The target is BolA-like protein from Cafeteria roenbergensis; the sequence shown may be one domain of it.

Target sequence: MAAAGEEAYTEASIRAALKAKLSPSRLAVVDNSGGCGLSFVMLIVSDGFSGELPLKRQRKVHEALGEEAMAAIHAVEIQALTEAQFQKRHGEGKFPPALIAALQPPLA

Starting binder, a nanobody numbered sequentially along the chain shown: QVQLVESGGGLVRTGGSLRLSCAASGSDLSKSNFKWYRQAPGLQREWIATIFSNGFVYYASSVEGRFTGSRENEETVYLYLNNLEPEDTAVYYCEVFLEETKQIYWGQGTQVTVSS

Predicted starting complex, target first:
Amino acid sequence: MAAAGEEAYTEASIRAALKAKLSPSRLAVVDNSGGCGLSFVMLIVSDGFSGELPLKRQRKVHEALGEEAMAAIHAVEIQALTEAQFQKRHGEGKFPPALIAALQPPLA
Amino acid sequence: QVQLVESGGGLVRTGGSLRLSCAASGSDLSKSNFKWYRQAPGLQREWIATIFSNGFVYYASSVEGRFTGSRENEETVYLYLNNLEPEDTAVYYCEVFLEETKQIYWGQGTQVTVSS
């Protein structure tokens, strides 16, 4: 359905897909292609990732996005973390401010 | 000015196998993903697979299990075509997305013809 001038993918549509399939506790999606929908950076926090290696987490995120989205998007950077991992990296200042600003729900 | 060259196409019988190659040059592609597409006569281009910079491959459902993508290095990717059928006859293209400029480049394509 990506023909004929319809916006293929946006931060909002990707966020909706990830919420539906992964039920994350925290989620940030940033289009880093100037709003063109070609390249995205994502932070997905879920304890559903507990015990899983990074490659398996990446696969889960790709499957949650789905074939149509993966066909349309040219680059994705994924950080798929448990809550404990998120808190540790956040406390260490390891996230770009733009990614933190995009988190839903917002940090208190 | 990225240049991509596909190769490895040819004539093969039903049930046969081919390995397609895509060689890219002209820029740093260490963070770039490659995609494979195909286009049969009279049809729109069909996405086949995305080969990520970290070596992961995500496949279209139409080819999963029969085709295998791989990445040899930052500039070279392969597509292994197994158990070929006449419906796989098409020109196969590779595409790369250049991260630094956000531009998309395509190769010239390589013809795969599967006969009965």
């Amino acid at each position: 359905m990506a023909a004929a001038g319809e916006e293929a993918y946006t931060e909002a549509s990707i966020r909706a897909a990830l919420k539906a399939k992964l039920s994350p506790s925290r989620l940030a999606v940033v289009d880093n292609s100037g709003g063109c929908g070609l390249s995205f950076v994502m932070l997905i926090v879920s304890d559903g990732f507990s015990g899983e290696l990074p490659l398996k987490r990446q696969r889960k995120v790709h499957e949650a996005l789905g074939e149509e989205a993966m066909a349309a998007i040219h680059a994705v950077e994924i950080q798929a973390l448990t809550e404990a991992q998120f808190q540790k990296r956040h406390g260490e200042g390891k996230f770009p401010p733009a990614l933190i600003a995009a988190l839903q729900p917002p940090l208190a | 000015q990225v240049q991509l060259v596909e190769s490895g196409g040819g004539l093969v019988r039903t049930g046969g196998s081919l390995r397609l190659s895509c060689a890219a040059s002209g820029s740093d592609l260490s963070k770039s993903n490659f995609k494979w597409y195909r286009q049969a006569p009279g049809l729109q281009r069909e996405w086949i697979a995305t080969i990520f910079s970290n070596g992961f491959v995500y496949y279209a459902s139409s080819v999963e299990g029969r085709f295998t993508g791989s990445r040899e290095n930052e500039e070279t990717v392969y597509l292994y075509l197994n158990n070929l059928e006449p419906e796989d006859t098409a020109v196969y293209y590779c595409e790369v997305f250049l991260e630094e400029t956000k531009q998309i480049y395509w190769g010239q394509g390589t013809q795969v013809t599967v006969s009965s």

Nothing here was measured at the bench: the structures and the effects of every substitution alike are computed predictions.

The first trial was N33R, in CDR1 of the binder. It is predicted to be harmful, by a clear margin, so the starting design remained the best design so far. Arginine is longer than asparagine and carries a positive charge. Neither the starting design nor the variant could be placed on the target with any certainty, however, so there are no reliable contacts at this position to compare, and the result stays unexplained.

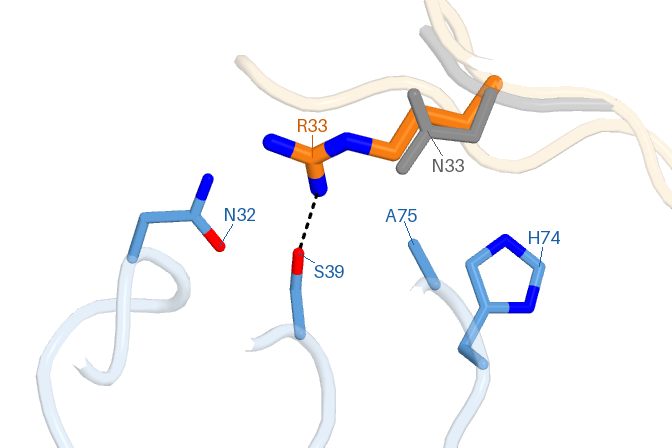
Close-up of N33R, with the old binder laid onto the new pose (old side chain gray, new one orange, target residues blue), showing target residues N32, S39, H74 and A75. Here and below, any dashes link polar atoms that lie close in one sampled model; the discussion ignores those that don't recur across predictions.

Next came F56V, in CDR2 of the starting design. The substitution is predicted to be helpful, a clear gain, and V56 was carried forward. Where F56 had no dependable placement, V56 was modelled against Q58 on a target helix. Valine is smaller than phenylalanine and has no ring, so a compact side chain may simply suit this spot better. That is only an inference, since the old contacts are unknown.

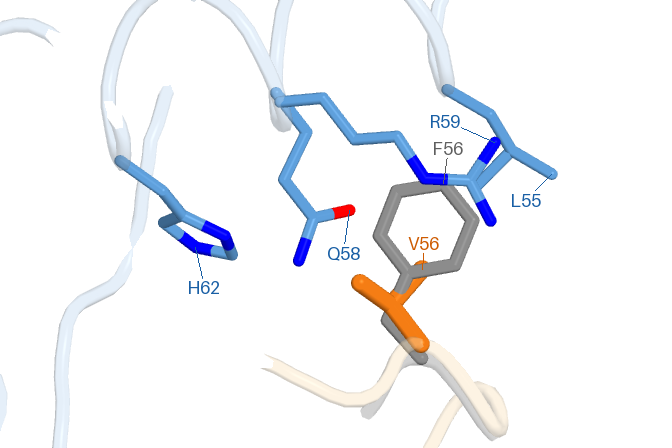
Close-up of F56V, showing target residues L55, Q58, R59 and H62.

Y58F, also in CDR2, was tried on the design carrying V56. The variant is a much poorer predicted binder, and Y58 was kept. In the best design so far, Y58 lay against H62, E67 and M70 of the target, a patch that mixes polar and greasy surface. The variant gave no pose clear enough to show what became of those contacts. Phenylalanine keeps the ring but loses the hydroxyl, so the loss of that polar group, close to H62 and E67, is the likeliest reason.

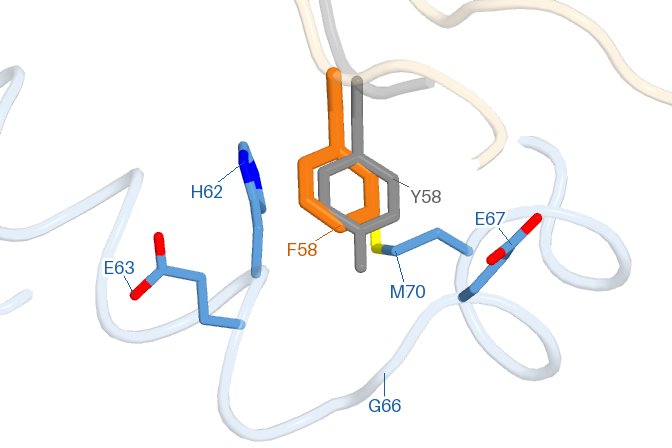
Close-up of Y58F, showing target residues H62, E63, G66, E67 and M70.

The fourth trial was F52L, again in CDR2. This substitution is computed to be strongly unfavorable, so F52 stayed. Its ring had rested on H62, M70 and V76 of the target, bridging two helices and a strand. With L52 the model no longer settled on a reliable arrangement. Leucine is hydrophobic too, but smaller and not aromatic, and it probably cannot cover the same surface.

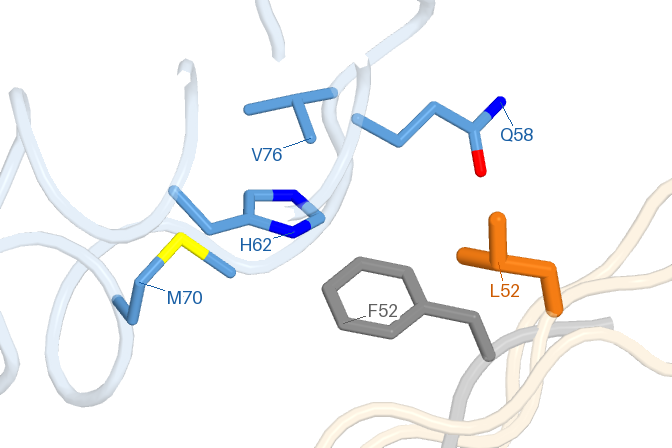
Close-up of F52L, showing target residues Q58, H62, M70 and V76.

Three substitutions were then made together: N54E in CDR2, with F97Y and I104F in CDR3. Their combined predicted effect is strongly negative, and none was kept. Before the change, N54 had a hydrogen bond to the target's Q58, F97 sat against L38, S39, H74 and A75, and I104 touched H74. None of the three new side chains had a dependable position. Between them they added a negative charge, a hydroxyl and extra bulk, and this trial cannot say which did the damage.

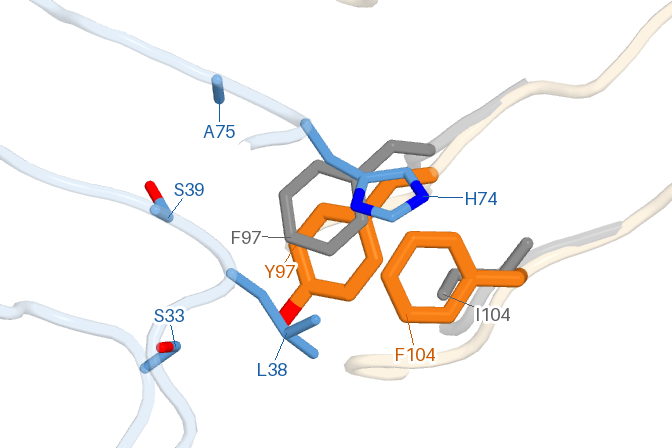
Close-up of F97Y and I104F, with the variant laid onto the earlier design's pose, showing target residues S33, L38, S39, H74 and A75.

I104F was then made alone. By itself it is expected to reduce affinity greatly, and I104 was retained. The isoleucine's one listed contact was with H74, in a loop of the target, and F104 could not be placed well enough to compare. Phenylalanine is larger and flat where isoleucine is compact and branched, so in this design there may have been no room for the ring.

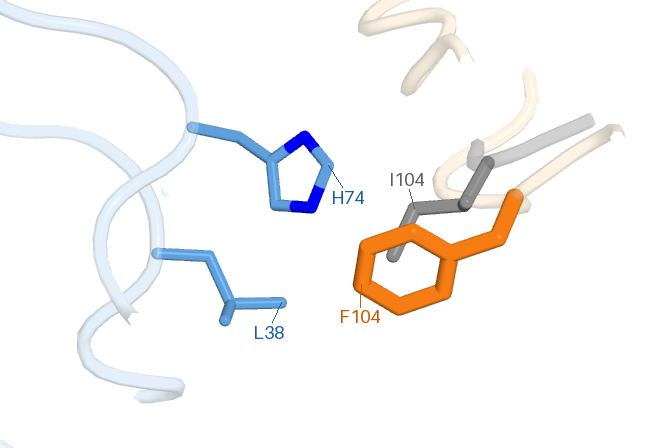
Close-up of I104F, showing target residues L38 and H74.

The seventh trial joined K35G in CDR1, N54L in CDR2 and F97V in CDR3. Together they make a far poorer predicted binder, and the best design so far was unchanged. K35 had been bonding to the backbone of the target's A71 and I73 while lying against H74; N54 held Q58; F97 covered L38, S39, H74 and A75. Glycine has no side chain to reach with, leucine cannot hydrogen-bond through its side chain, and valine is much smaller than phenylalanine. Each loss could plausibly hurt, but the trial does not separate them.

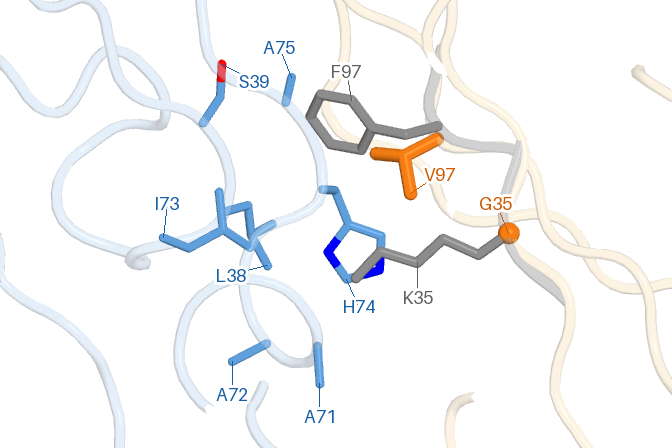
Close-up of F97V and K35G, with the variant laid onto the earlier design's pose, showing target residues L38, S39, A71, A72, I73, H74 and A75.

N54I followed, a single substitution in CDR2. Its predicted effect is strongly negative, and N54 was kept. The asparagine's contribution was a hydrogen bond to the side of the target helix at Q58. Isoleucine's side chain is purely hydrocarbon and cannot make such a bond, which would leave the polar Q58 without its partner. That is probably the main cost, although the variant's own pose was too uncertain to confirm it.

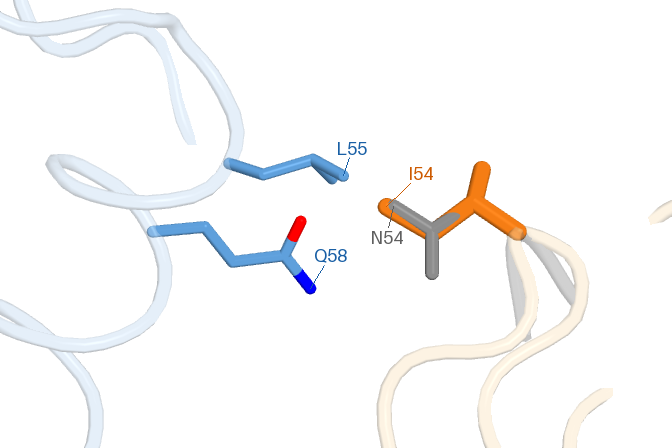
Close-up of N54I, with the variant laid onto the earlier design's pose, showing target residues L55 and Q58.

F52V returned to the CDR2 position that had faced H62, M70 and V76. Valine here is predicted to be very harmful, so F52 stayed in place. As with leucine at this position, the modelled interface lost its definition. Valine is smaller still and also lacks a ring, so the two results together suggest that this part of the target needs a large aromatic side chain, and that being hydrophobic is not enough.

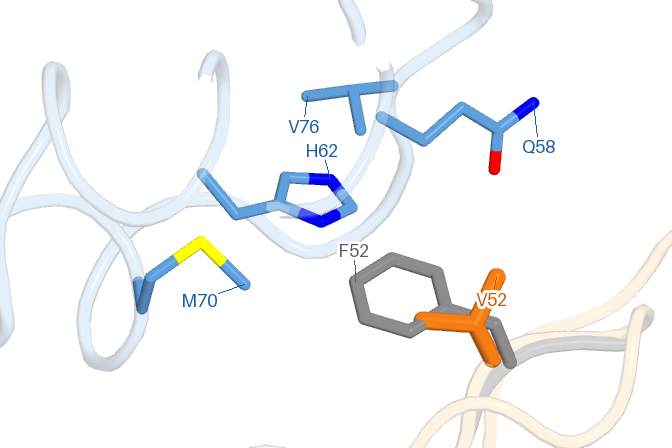
Close-up of F52V, showing target residues Q58, H62, M70 and V76.

The tenth trial combined N54G and V56Y in CDR2 with F97W in CDR3. The result is a poorer predicted binder, clearly so, and all three were dropped. N54 and V56 had both met Q58, one by a hydrogen bond and the other by packing, while F97 had covered L38, S39, H74 and A75. No trustworthy contacts were modelled for G54, Y56 or W97. Glycine removes the amide that bonded to Q58, which may be part of the cost, but the effects of the two bulkier rings cannot be told apart from it.

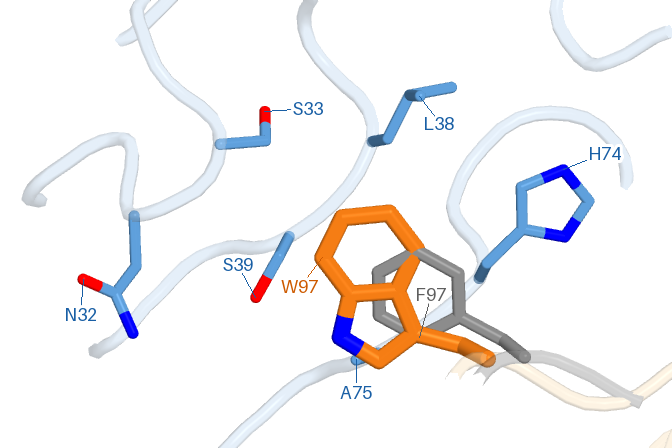
Close-up of F97W, showing target residues N32, S33, L38, S39, H74 and A75.

E95Y, in CDR3, was tried by itself. It is computed to be highly unfavorable, and E95 was retained. The glutamate had a hydrogen bond to H74 in the target's loop, and the model gave Y95 no clear substitute for it. Tyrosine can still hydrogen-bond, but it is neutral. A negatively charged group is probably the better match for a histidine, which can take on positive charge.

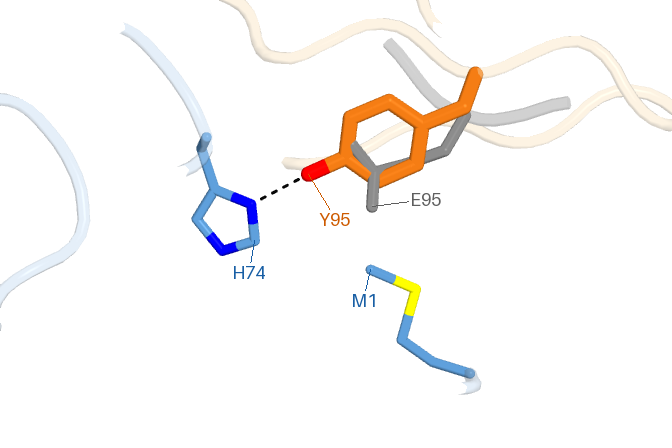
Close-up of E95Y, showing target residues M1 and H74.

F97V, in CDR3, was the next single substitution. Alone, it is expected to reduce affinity by a large margin, so F97 was kept. The phenylalanine had spread over four target residues, L38, S39, H74 and A75, and the variant had no convincing pose to set against that. Valine is probably too small to fill the same space, so F97V alone could account for much of the harm when it was combined with K35G and N54L.

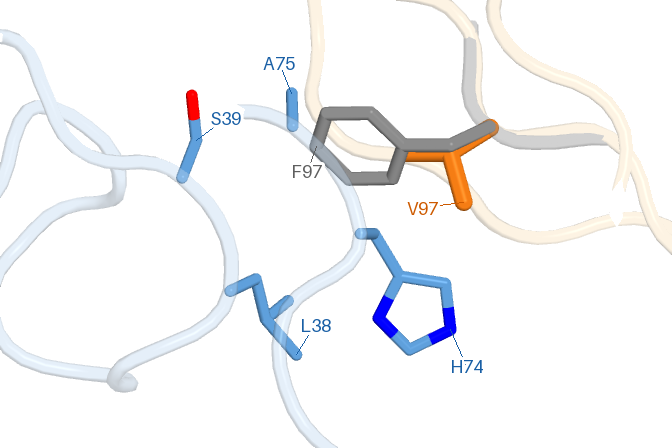
Close-up of F97V, with the variant laid onto the earlier design's pose, showing target residues L38, S39, H74 and A75.

K35R changed one positively charged side chain in CDR1 for another. The variant is a better predicted binder, by a clear step, and R35 was carried forward alongside V56. Like K35, R35 was modelled with hydrogen bonds to the backbone of the target's A71 and I73 and with packing on H74, and it added a bond to the backbone of M70. Arginine's head group can form more hydrogen bonds than lysine's, which fits the extra contact and may explain the gain.

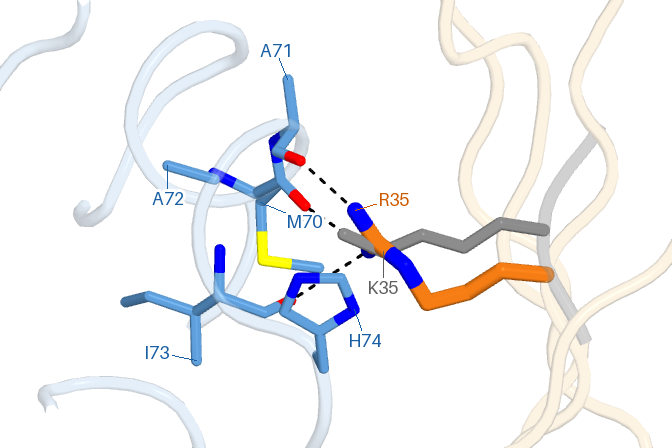
Close-up of K35R, showing target residues M70, A71, A72, I73 and H74.

Y58F was then repeated on the design carrying both V56 and R35. It is again predicted to be harmful, clearly though less severely than before, and Y58 stayed. This time the variant's pose was well defined, and F58 touched the same target residues as Y58: H62, E67 and M70. The listed contacts therefore do not explain the loss. The missing hydroxyl remains the obvious chemical difference, but no hydrogen bond from it was listed.

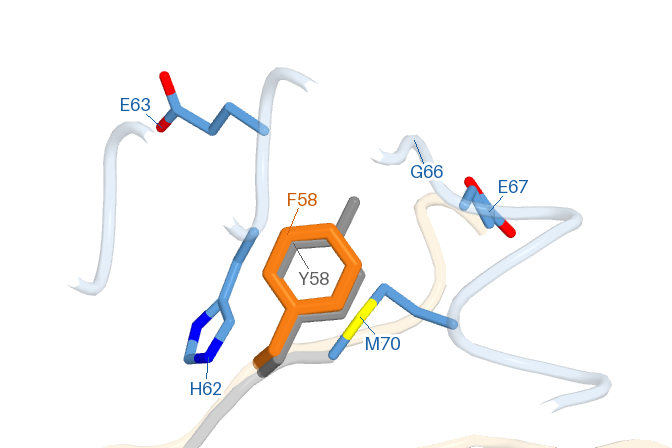
Close-up of Y58F on the design carrying R35, showing target residues H62, E63, G66, E67 and M70.

N33Q, in CDR1, lengthened the side chain by one carbon and kept its amide. The predicted effect is strongly negative, and N33 was retained. That asparagine had made only glancing contact with the target's H74, A75 and V76, so little was there to lose. Q33 had no reliable placement, and the contacts do not account for so large a drop.

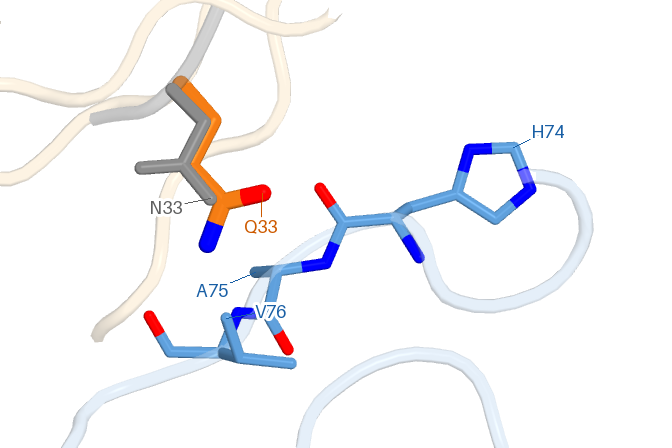
Close-up of N33Q, with the variant laid onto the earlier design's pose, showing target residues H74, A75 and V76.

The last trial put N33Q in CDR1, V56L in CDR2 and I104F in CDR3 together. As a set they are predicted to be helpful, a clear gain, and all three were kept. Q33 now packed on A75 and bonded to the backbone of V76. L56 reached L55 and R59 as well as Q58, and F104 added A75 to L38 and H74. Elsewhere, the binder's Y37 gained a hydrogen bond to H74 and E99 came to rest on E77. K102 gave up its bond to the backbone of N32 and its contact with S33 but packed on N32, while F97 let go of L38. N33Q and I104F had each looked very harmful alone, I104F before R35 was present, so the benefit seems to depend on the combination. V56L was never tried alone, and no single substitution can be credited.

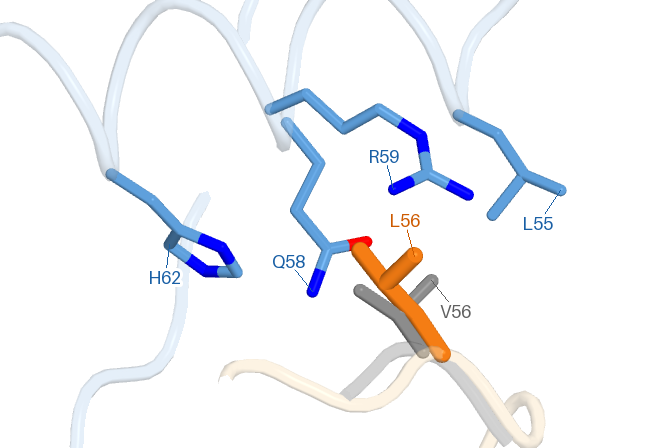
Close-up of V56L, showing target residues L55, Q58, R59 and H62.

That last variant is the overall best. It carries N33Q, K35R, F56L and I104F relative to the start, is a far better predicted binder than the starting design, and has a well-defined modelled interface.

Final binder: QVQLVESGGGLVRTGGSLRLSCAASGSDLSKSQFRWYRQAPGLQREWIATIFSNGLVYYASSVEGRFTGSRENEETVYLYLNNLEPEDTAVYYCEVFLEETKQFYWGQGTQVTVSS

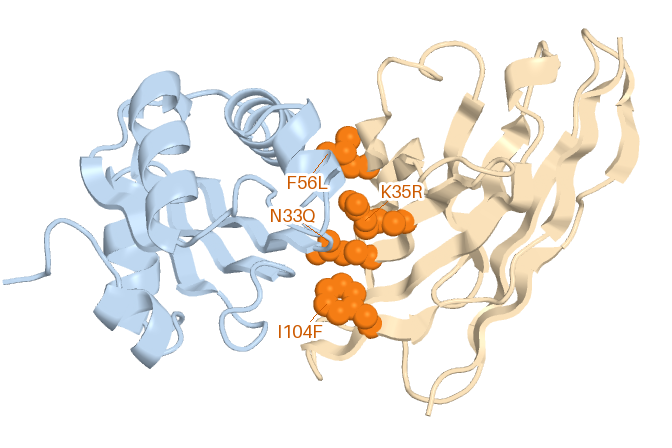
The whole final complex, with the target in pale blue, the binder in pale orange, and the side chains that differ from the start as orange spheres.

For this target, the predictions favor a broad CDR2 surface against the helices. Position 52 calls for phenylalanine against H62, M70 and V76; leucine and valine both did badly. Position 58 favors tyrosine over phenylalanine, even when the packing looks the same. Position 54 favors asparagine, bonded to Q58: isoleucine failed alone, while glutamate, leucine and glycine failed only in company. At 56, valine was preferred to phenylalanine, and leucine appeared in the best set.

Around the loop at I73 and H74, the predictions favor a long, positively charged side chain at 35, arginine over lysine, to reach the backbone from M70 to I73. They favor glutamate at 95 for H74, and phenylalanine at 97 against S39 and A75. Valine at 97 was costly, whereas tyrosine and tryptophan were tried there only in combinations.

Positions 33 and 104 are best treated as linked to their surroundings: glutamine and phenylalanine are favored there only as part of the final set. In that design K102 also forms a salt bridge with E77, while E99 sits near the same residue with a like charge, a possible weakness that was never tested. Above all, the predictions advise against trimming the large aromatics at 52 and 97, or giving up the polar groups that meet Q58 and H74.